# Reading a nanobody interface on KhpA

The target is the bacterial RNA-binding protein KhpA: MGEQSQSVDVRALIEQIAKALVDAPEEVSVEQIEGETTVFELTVAPDDLGKVIGRQGRVARALRALVGAAGIRARKRFGLEIIE

The starting binder is a 126-residue nanobody: EVQLLESGGGEVQPGGSLRLSCAASGFTISSNSMSWYRQAPGKQREWVSTILASGSTAYAESVKGRFTISRDNAKNTLYLQMSSLRAEDTAVYYCAAVVFVGYGEDDETSYRKRYWGQGTLVTVKP

This is the structural model for those sequences.
């Protein structure tokens, strides 16, 4: 329990959150591309785009804030791209 | 109009090599995420590799060390160099581009769309 809590699979975390928000969870995928900025590419079905953006962008902003905070903890730049 | 045209597929012996090409038009590949996907008979389409605008690359575990994604920005063309090919690599290979579509009030509400080519068949003979 102790030491494993120091490392989080952010790709899997984003994926689980998105699957909980959408109508077609089987169409959700997240790819992680390492670089100076590590980019997470979140893909959802087109009809689910609104679910991951949210009203007034509230969901997308929350997702990006969480991803950014995870990057700060890892001392790395993280970015999130949302793809329909 | 975004268009992607794959070529270079064909039949190859196990252990062989092929290079796939994807000619892009309607956008600049150097400014966008470009990817290869594949779909084997009876299976779901699966991600193979991505190259970001920055030049950073990533590969599915099943192809690491055997496939190399690259691009020629002057020709606006994406490539996949495949080597050490195996029977399980038999699939239709698709080029994909992630292109900006729109957003609400700021960058945090932006989204992109993935566009697909028609695919090119790679067959690794038994």
């Amino acid at each position: 329990m102790g030491e494993q809590s120091q490392s989080v699979d952010v790709r899997a975390l984003i994926e689980q959150i998105a699957k909980a928000l959408v109508d077609a969870p089987e169409e959700v995928s997240v790819e992680q591309i390492e670089g100076e900025t590590t980019v997470f590419e979140l893909t959802v079905a087109p009809d689910d785009l609104g679910k991951v953006i949210g009203r007034q962008g509230r969901v997308a902003r929350a997702l990006r804030a969480l991803v950014g905070a995870a990057g700060i903890r890892a001392r790395k730049r993280f970015g999130l791209e949302i793809i329909e | 109009e975004v268009q992607l045209l794959e070529s270079g597929g064909g039949e190859v012996q196990p252990g062989g090599s092929l290079r796939l090409s994807c000619a892009a038009s309607g956008f600049t590949i150097s400014s966008n995420s470009m990817s290869w996907y594949r779909q084997a008979p009876g299976k779901q389409r699966e991600w193979v590799s991505t190259i970001l605008a920055s030049g950073s690359t990533a590969y599915a575990e099943s192809v690491k060390g055997r496939f190399t994604i690259s691009r020629d920005n002057a020709k606006n063309t994406l490539y996949l160099q495949m080597s050490s090919l195996r029977a399980e690599d038999t699939a239709v290979y698709y080029c994909a581009a992630v292109v900006f579509v729109g957003y609400g009030e700021d960058d945090e509400t932006s989204y992109r769309k993935r566009y697909w080519g028609q695919g090119t068949l790679v067959t690794v003979k038994p």

The site spans a target sheet, where hydrophobic Ile33, Val39 and Ile83 lie among acidic Glu31, Glu41 and Glu81, and helices bearing Leu49, Ile53, Arg61 and Arg64. Numbering runs sequentially along each chain and follows no antibody scheme.

All structures and binding outcomes here come from a predictive model, not from experiment. Each mutant is built from and compared with the baseline, the best binder so far.

## Leu52Tyr/Ser56Asn/Lys113Arg

In the binder's CDR2, Leu52 rests against target Ile33 and Val39, while Ser56 grazes target residues 33–35. In CDR3, Lys113 lies against target Glu84. Does Leu52Tyr/Ser56Asn/Lys113Arg cost us anything in binding?

Prediction: Yes, binding weakens. The model cannot place this mutant reliably, so contacts cannot tell us which replacement is responsible.

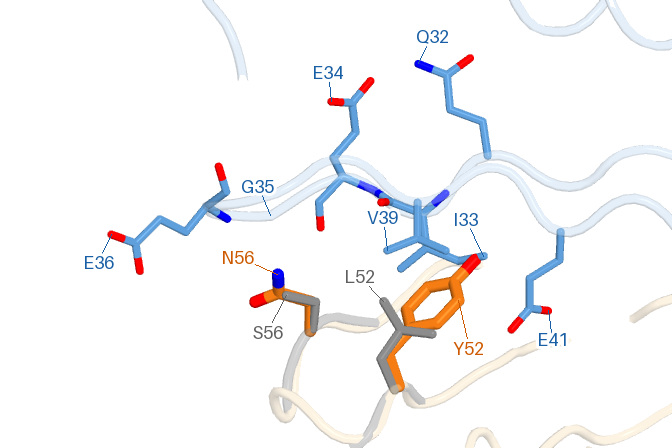
Leu52Tyr and Ser56Asn are overlaid near target Ile33 and Val39, with old side chains gray, new ones orange and target residues blue. Each close-up shows one of several predicted models, with close polar atoms joined by dashes; only those that persist from model to model count as bonds in the text.

## Arg112Ser

Arg112 in CDR3 leans on target Glu81 and forms a salt bridge with it, while its backbone hydrogen-bonds to the backbone of target Ile82 and Glu84. What happens to binding if we go with Arg112Ser?

Prediction: It improves greatly, and this mutant becomes the baseline. Serine keeps the backbone pairing and hydrogen-bonds to Glu81. A small side chain probably fits these closely paired strands more easily, outweighing the lost salt bridge.

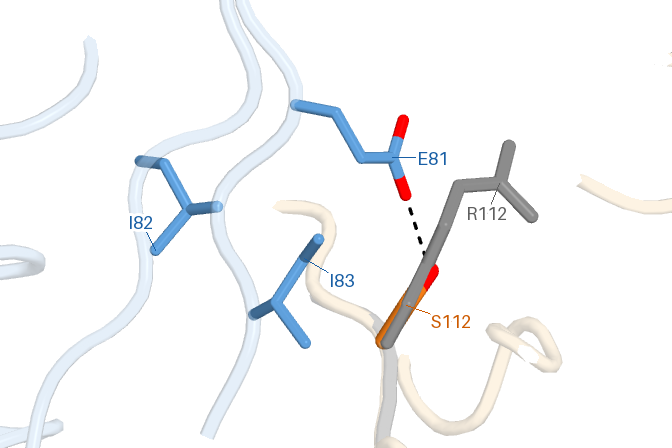
Arg112Ser is shown beside target Glu81, Ile82 and Ile83.

## Arg114Lys

Arg114 in CDR3 hydrogen-bonds to target Thr43 and lies over target Ile83. If Arg114Lys went into the binder, would the complex be more or less stable?

Prediction: Much less stable, so the baseline stays. Lysine retains the Ile83 contact and forms a salt bridge with target Glu41, and binder Thr109 reaches target Ile53. However, the Thr43 bond disappears, as does binder Ser33's bond to Glu41. In this setting, the gains apparently fail to cover those losses.

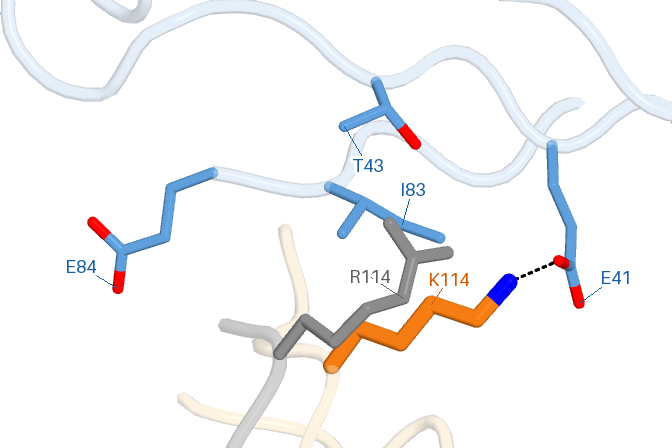
Arg114Lys is shown with target Glu41, Thr43 and Ile83.

## Ser56Arg/Val98Ser/Glu108Trp

Binder Ser56 skims target residues 33–35. In CDR3, Val98 contacts target Ile83, and Glu108 meets target Arg61 and makes a backbone hydrogen bond with target Arg64. Is the effect of Ser56Arg/Val98Ser/Glu108Trp on affinity positive, negative, or null?

Prediction: Strongly negative, and no dependable binding arrangement emerges. Losing a hydrophobic partner for Ile83 or an acid near the target's arginines could matter, but these effects cannot be separated.

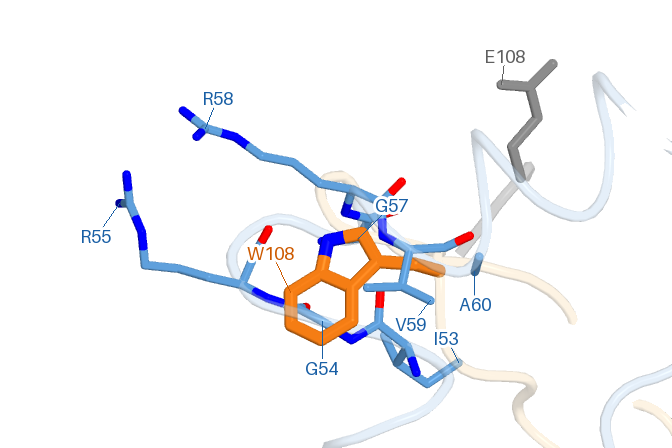
Glu108Trp is overlaid on the baseline pose near target Ile53, Gly57 and Ala60.

## Glu105Asp/Lys113Arg/Arg114Lys

In CDR3, Glu105 has no lasting partner, Lys113 touches target Glu84, and Arg114 engages target Thr43 and Ile83. How is the thermodynamic favorability of binding affected by Glu105Asp/Lys113Arg/Arg114Lys?

Prediction: It goes down sharply. Asp105 meets target Gln56, Arg113 only brushes the target, and Lys114 again pairs with target Glu41 as binder Ser33 lets go. Target Ile33 gains binder Trp47 but loses binder Leu52 and Ala58. Given its effect alone, Arg114Lys may be enough to explain the drop.

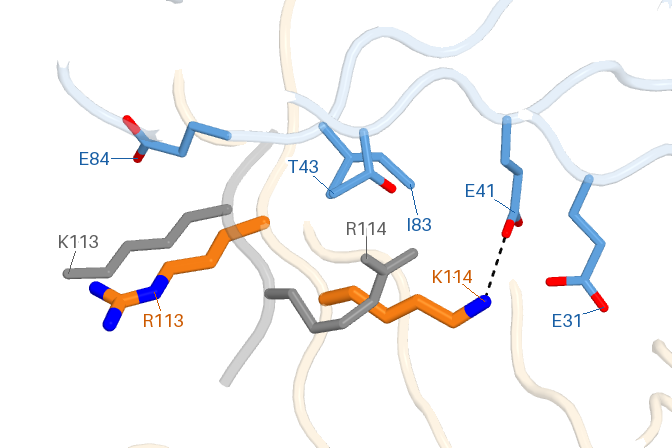
Arg114Lys and Lys113Arg appear with target Glu41, Thr43, Ile83 and Glu84.

## Leu52Trp

Binder Leu52 covers the hydrophobic patch at target Ile33 and Val39. Is binding gained or reduced with Leu52Trp?

Prediction: Reduced, so the baseline is kept. Tryptophan touches the same residues, but its neighbors rearrange. Binder Trp47 moves from target Glu31 to Ile33, and binder Tyr37 bonds to Glu31. Binder Thr50 leaves Ile33, and binder Ser33 loses target Glu41. The larger ring seems to reseat the interface without enough compensation.

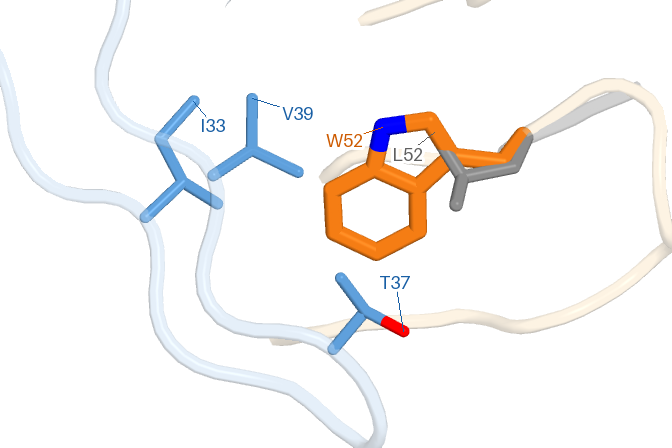
Leu52Trp is shown in the mutant's pose with target Ile33, Thr37 and Val39.

## Glu105Asp/Glu108Tyr/Arg114Lys

Binder Glu105 has no steady partner, Glu108 contacts target Arg61 and Arg64, and Arg114 contacts target Thr43 and Ile83. Does Glu105Asp/Glu108Tyr/Arg114Lys cost us anything in binding?

Prediction: Yes, a great deal. The binder shifts, Asp105 and Tyr108 hold nothing steadily, and Lys114 pairs with target Glu41. Despite new contacts elsewhere, binder Ser33 loses Glu41, and binder Leu52 and Ala58 lose target Ile33. The resemblance to earlier Lys114 mutants suggests a shared cause.

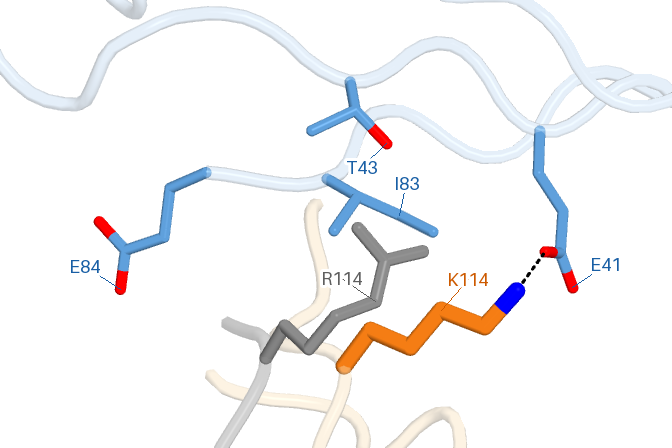
Arg114Lys is drawn among target Glu41, Thr43, Ile83 and Glu84.

## Leu52Trp/Ser110Gly/Arg114Lys

Binder Leu52 sits on target Ile33 and Val39, CDR3's Ser110 makes a backbone hydrogen bond with target Arg64, and Arg114 meets target Thr43 and Ile83. What happens to binding if we go with Leu52Trp/Ser110Gly/Arg114Lys?

Prediction: It improves, and all three replacements join Ser112 in the baseline. Trp52 extends its contact to target Gly35, Gly110 keeps the backbone bond, and Lys114 now bridges target Glu31 as well as Glu41. In the binder's framework, Tyr37 engages Glu31 and Trp47 moves onto Ile33, while binder Ser33 and Thr50 loosen their hold.

Leu52Trp and Arg114Lys each weaken predicted binding alone. Perhaps the reseating around tryptophan lets lysine reach between the acids, with glycine adding flexibility, but no single replacement can take the credit.

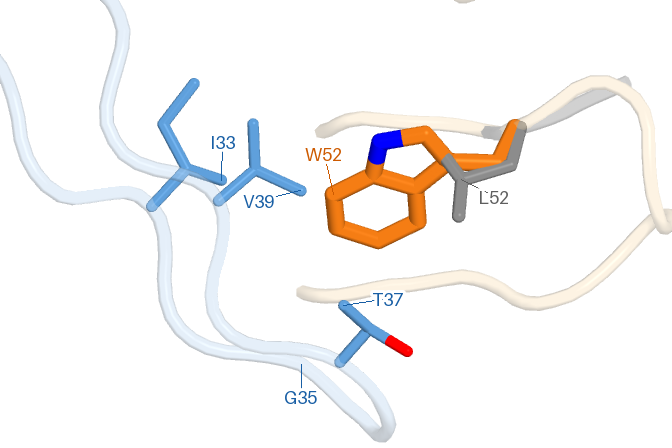
Leu52Trp is shown in the mutant's pose with target Ile33, Gly35 and Val39.

## Glu108Tyr

Binder Glu108 now holds target Arg64 through a backbone hydrogen bond. If Glu108Tyr went in, would the complex be more or less stable?

Prediction: About equally stable, so glutamate stays. Tyrosine preserves the bond, which plausibly depends little on the side chain at 108.

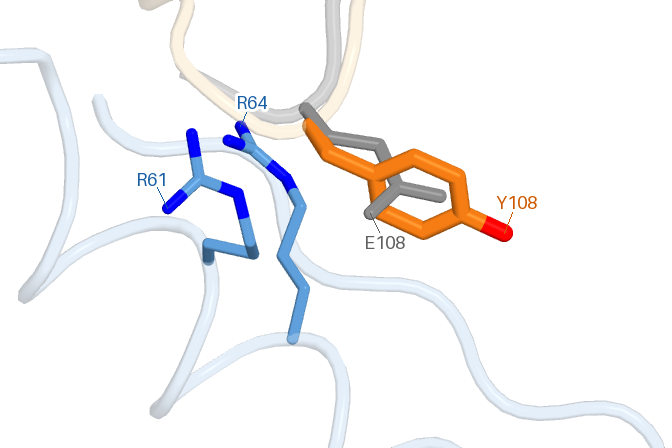
Glu108Tyr is shown beside target Arg61 and Arg64.

## Ser30Arg

Ser30 in CDR1 makes no persistent contact with the target. Is the effect of Ser30Arg on affinity positive, negative, or null?

Prediction: Essentially null, and the baseline stands. Arginine finds no partner either, presumably because it is too far from the target's acids.

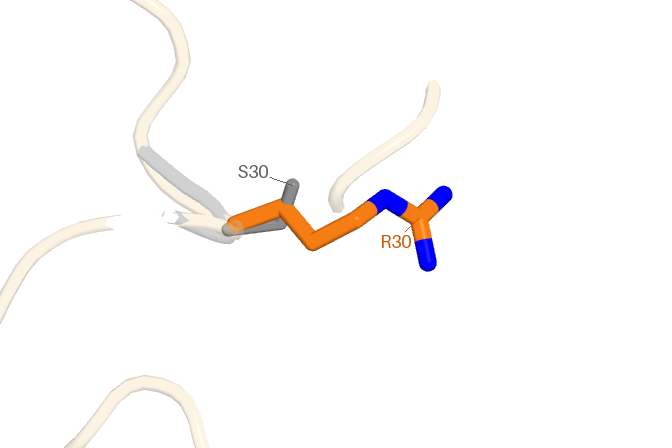
Ser30Arg is shown with no target residue near enough to draw.

## Phe100Asn/Glu108Tyr/Gly110Ser

In CDR3, Phe100 has no steady target contact, while Glu108 and Gly110 make backbone hydrogen bonds with target Arg64. How is the favorability of binding affected by Phe100Asn/Glu108Tyr/Gly110Ser?

Prediction: It is largely unaffected, and nothing is carried forward. Asn100 grazes target Glu81, Tyr108 lies against target Arg61 and Arg64, and the backbone bonds survive. Glycine therefore seems dispensable at 110, at least in this combination.

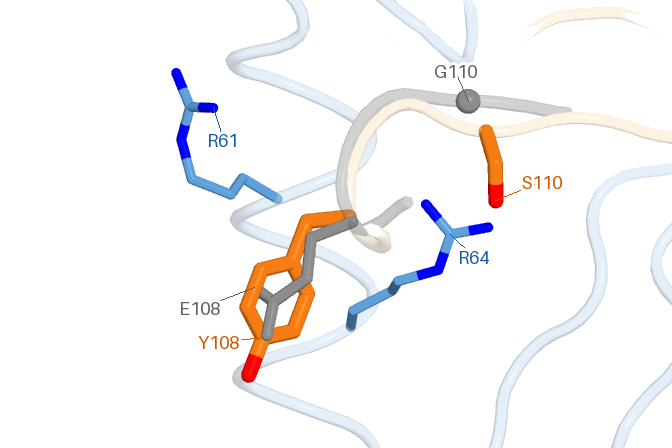
Glu108Tyr and Gly110Ser appear with target Arg61 and Arg64.

## Ser31Pro/Glu108Tyr/Gly110Ser

Ser31 in CDR1 lacks a regular partner, and binder Glu108 and Gly110 bond to target Arg64. Is binding gained or reduced with Ser31Pro/Glu108Tyr/Gly110Ser?

Prediction: Reduced. Ser110 keeps its bond, but Tyr108 disengages and binder Thr109 leaves target Gly57. The preceding mutant tolerates the same replacements at 108 and 110, so suspicion falls on proline. It has no steady target contact, but might act indirectly by constraining CDR1.

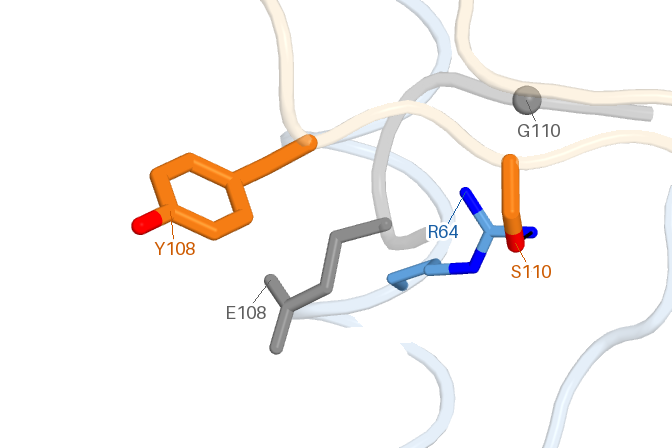
Glu108Tyr and Gly110Ser are shown in the mutant's pose beside target Arg64.

## Lys114Tyr

Binder Lys114 forms salt bridges with target Glu31 and Glu41. Does Lys114Tyr cost us anything in binding?

Prediction: Yes, the loss is large, and the model finds no convincing placement. A bulky, neutral ring probably cannot stand in for a positive charge between these acids.

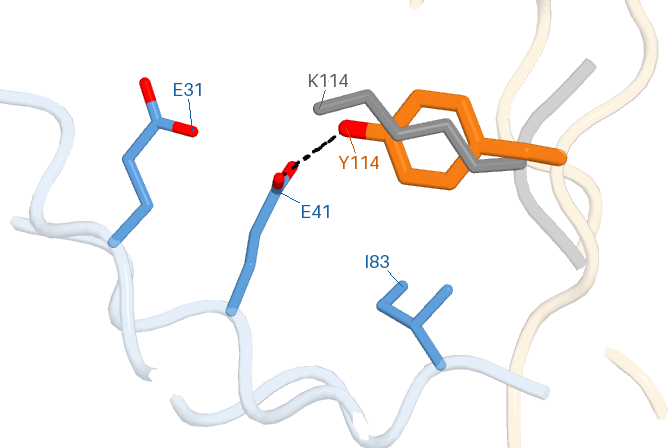
Lys114Tyr is shown with target Glu31, Glu41 and Ile83.

## Glu105Asp

Binder Glu105 still has no consistent target contact. What happens to binding if we go with Glu105Asp?

Prediction: Nothing really; it is roughly unchanged, and glutamate stays. Aspartate keeps the charge and is likewise unengaged, which suggests it contributes little to the losses in earlier mutants carrying it.

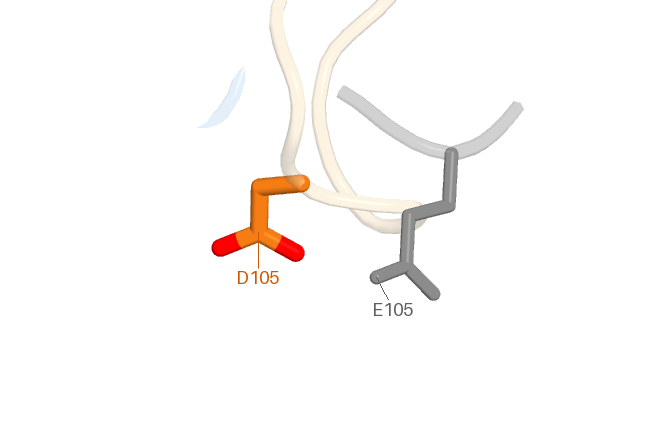
Glu105Asp is shown in the mutant's pose, with no target residue within drawing range.

## Thr50Val/Ser56Thr/Ser112Pro

In CDR2, Thr50 brushes target Ile33 and Ser56 brushes target Glu36. Binder Ser112 bonds to target Glu81 and pairs with the backbone of target Ile82 and Glu84. If Thr50Val/Ser56Thr/Ser112Pro went in, would the complex be more or less stable?

Prediction: Far less stable, with no trustworthy pose. Proline lacks the backbone NH used in strand pairing, making it the likeliest cause, although it is not tested alone.

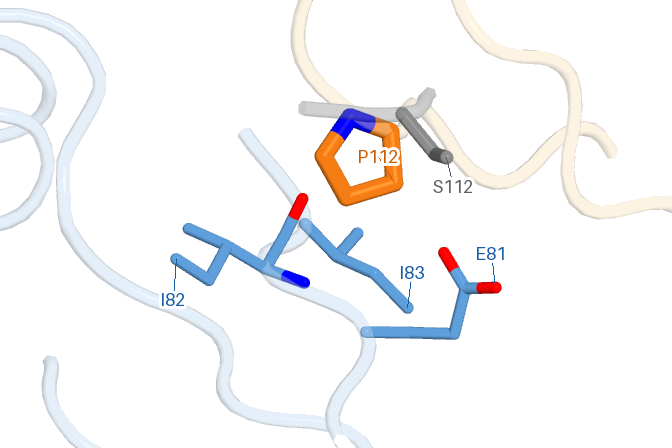
Ser112Pro is overlaid on the baseline pose beside target Glu81, Ile82 and Ile83.

## Lys114Arg

Binder Lys114 pairs its charge with target Glu31 and Glu41. Is the effect of Lys114Arg on affinity positive, negative, or null?

Prediction: Negative. Arginine keeps the Glu41 bridge and touches target Ile83, but misses Glu31, against which binder Tyr37 also stops packing. Lysine is thus preferred here, reversing the earlier preference, probably because it can reach Glu31 in this baseline.

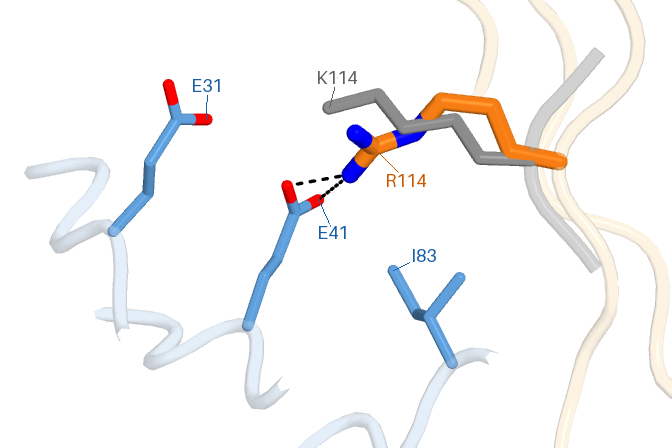
Lys114Arg is drawn with target Glu31, Glu41 and Ile83.

## Trp52Tyr/Ser112Phe/Lys114Arg

Binder Trp52 covers target Ile33, Gly35 and Val39, Ser112 bonds to target Glu81, Ile82 and Glu84, and Lys114 bridges target Glu31 and Glu41. How is the favorability of binding affected by Trp52Tyr/Ser112Phe/Lys114Arg?

Prediction: It falls steeply, leaving no reliable structure to inspect. Arginine at 114 already carries a predicted cost, and phenylalanine may crowd the paired strands. Tyrosine's share is unknown.

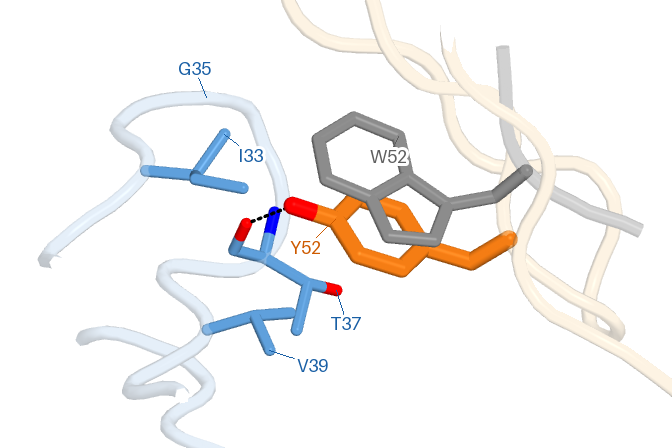
Trp52Tyr is shown against target Ile33, Gly35 and Val39.

## Trp52Phe/Ser112Asn/Lys113Arg

Binder Trp52 spans target Ile33, Gly35 and Val39, Ser112 bonds along the target's last strand, and Lys113 lightly touches target Glu84. Is binding gained or reduced with Trp52Phe/Ser112Asn/Lys113Arg?

Prediction: Greatly reduced. Asn112 adds a hydrogen bond to the backbone of target Ile82, and Arg113 forms a salt bridge with Glu84. However, Phe52 misses Gly35, binder Glu108 loses target Arg64, and binder Thr109 trades target Gly57 for Ile53. The added polar contacts may come at the expense of overall fit.

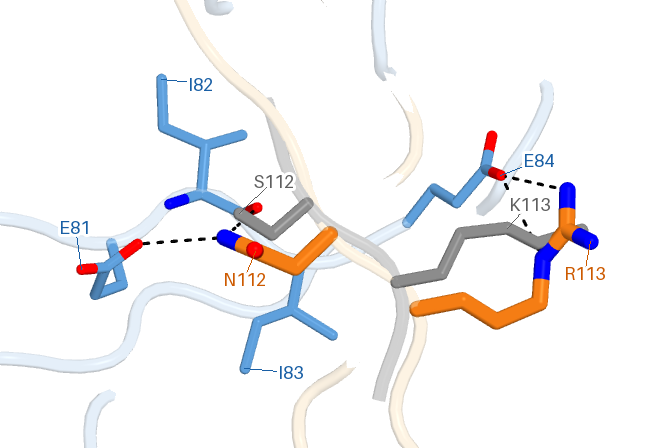
Ser112Asn and Lys113Arg appear alongside target Glu81 through Glu84.

## What KhpA asks of a binder

The best design carries Leu52Trp/Ser110Gly/Arg112Ser/Arg114Lys and is predicted to bind far better than the starting nanobody, with moderate confidence in its modelled interface.

Its sequence is: EVQLLESGGGEVQPGGSLRLSCAASGFTISSNSMSWYRQAPGKQREWVSTIWASGSTAYAESVKGRFTISRDNAKNTLYLQMSSLRAEDTAVYYCAAVVFVGYGEDDETGYSKKYWGQGTLVTVKP

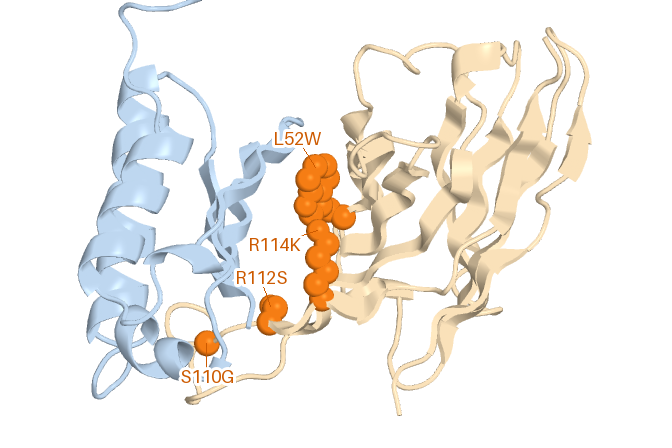
The final complex shows the target in pale blue and the binder in pale orange, with side chains that differ from the start as orange spheres.

The predictions favor a CDR3 that pairs backbone to backbone with target Ile82 and Glu84, with a small serine at 112 bonding to target Glu81. They also favor a positive charge at 114: lysine between target Glu31 and Glu41, in combination with a broad Trp52 over target Ile33, Gly35 and Val39. Neither of those two replacements helps when introduced alone.

Around this core, binder Tyr37 bonds to target Glu31, Trp47 covers target Ile33, Val98 meets target Ile83, Tyr111 rests on target Leu49 and Ile53, and Asp106 pairs with target Arg61. Their individual contributions are untested. Binder positions 30, 105 and 108 tolerate the single replacements tried, without benefit.

The predictions argue against tyrosine at 114 and, less directly because the evidence comes from combined replacements, against proline or larger side chains at 112, proline at 31 and arginine at 113. Above all, they favor judging each side chain in its setting, since a new salt bridge can accompany either a gain or a loss.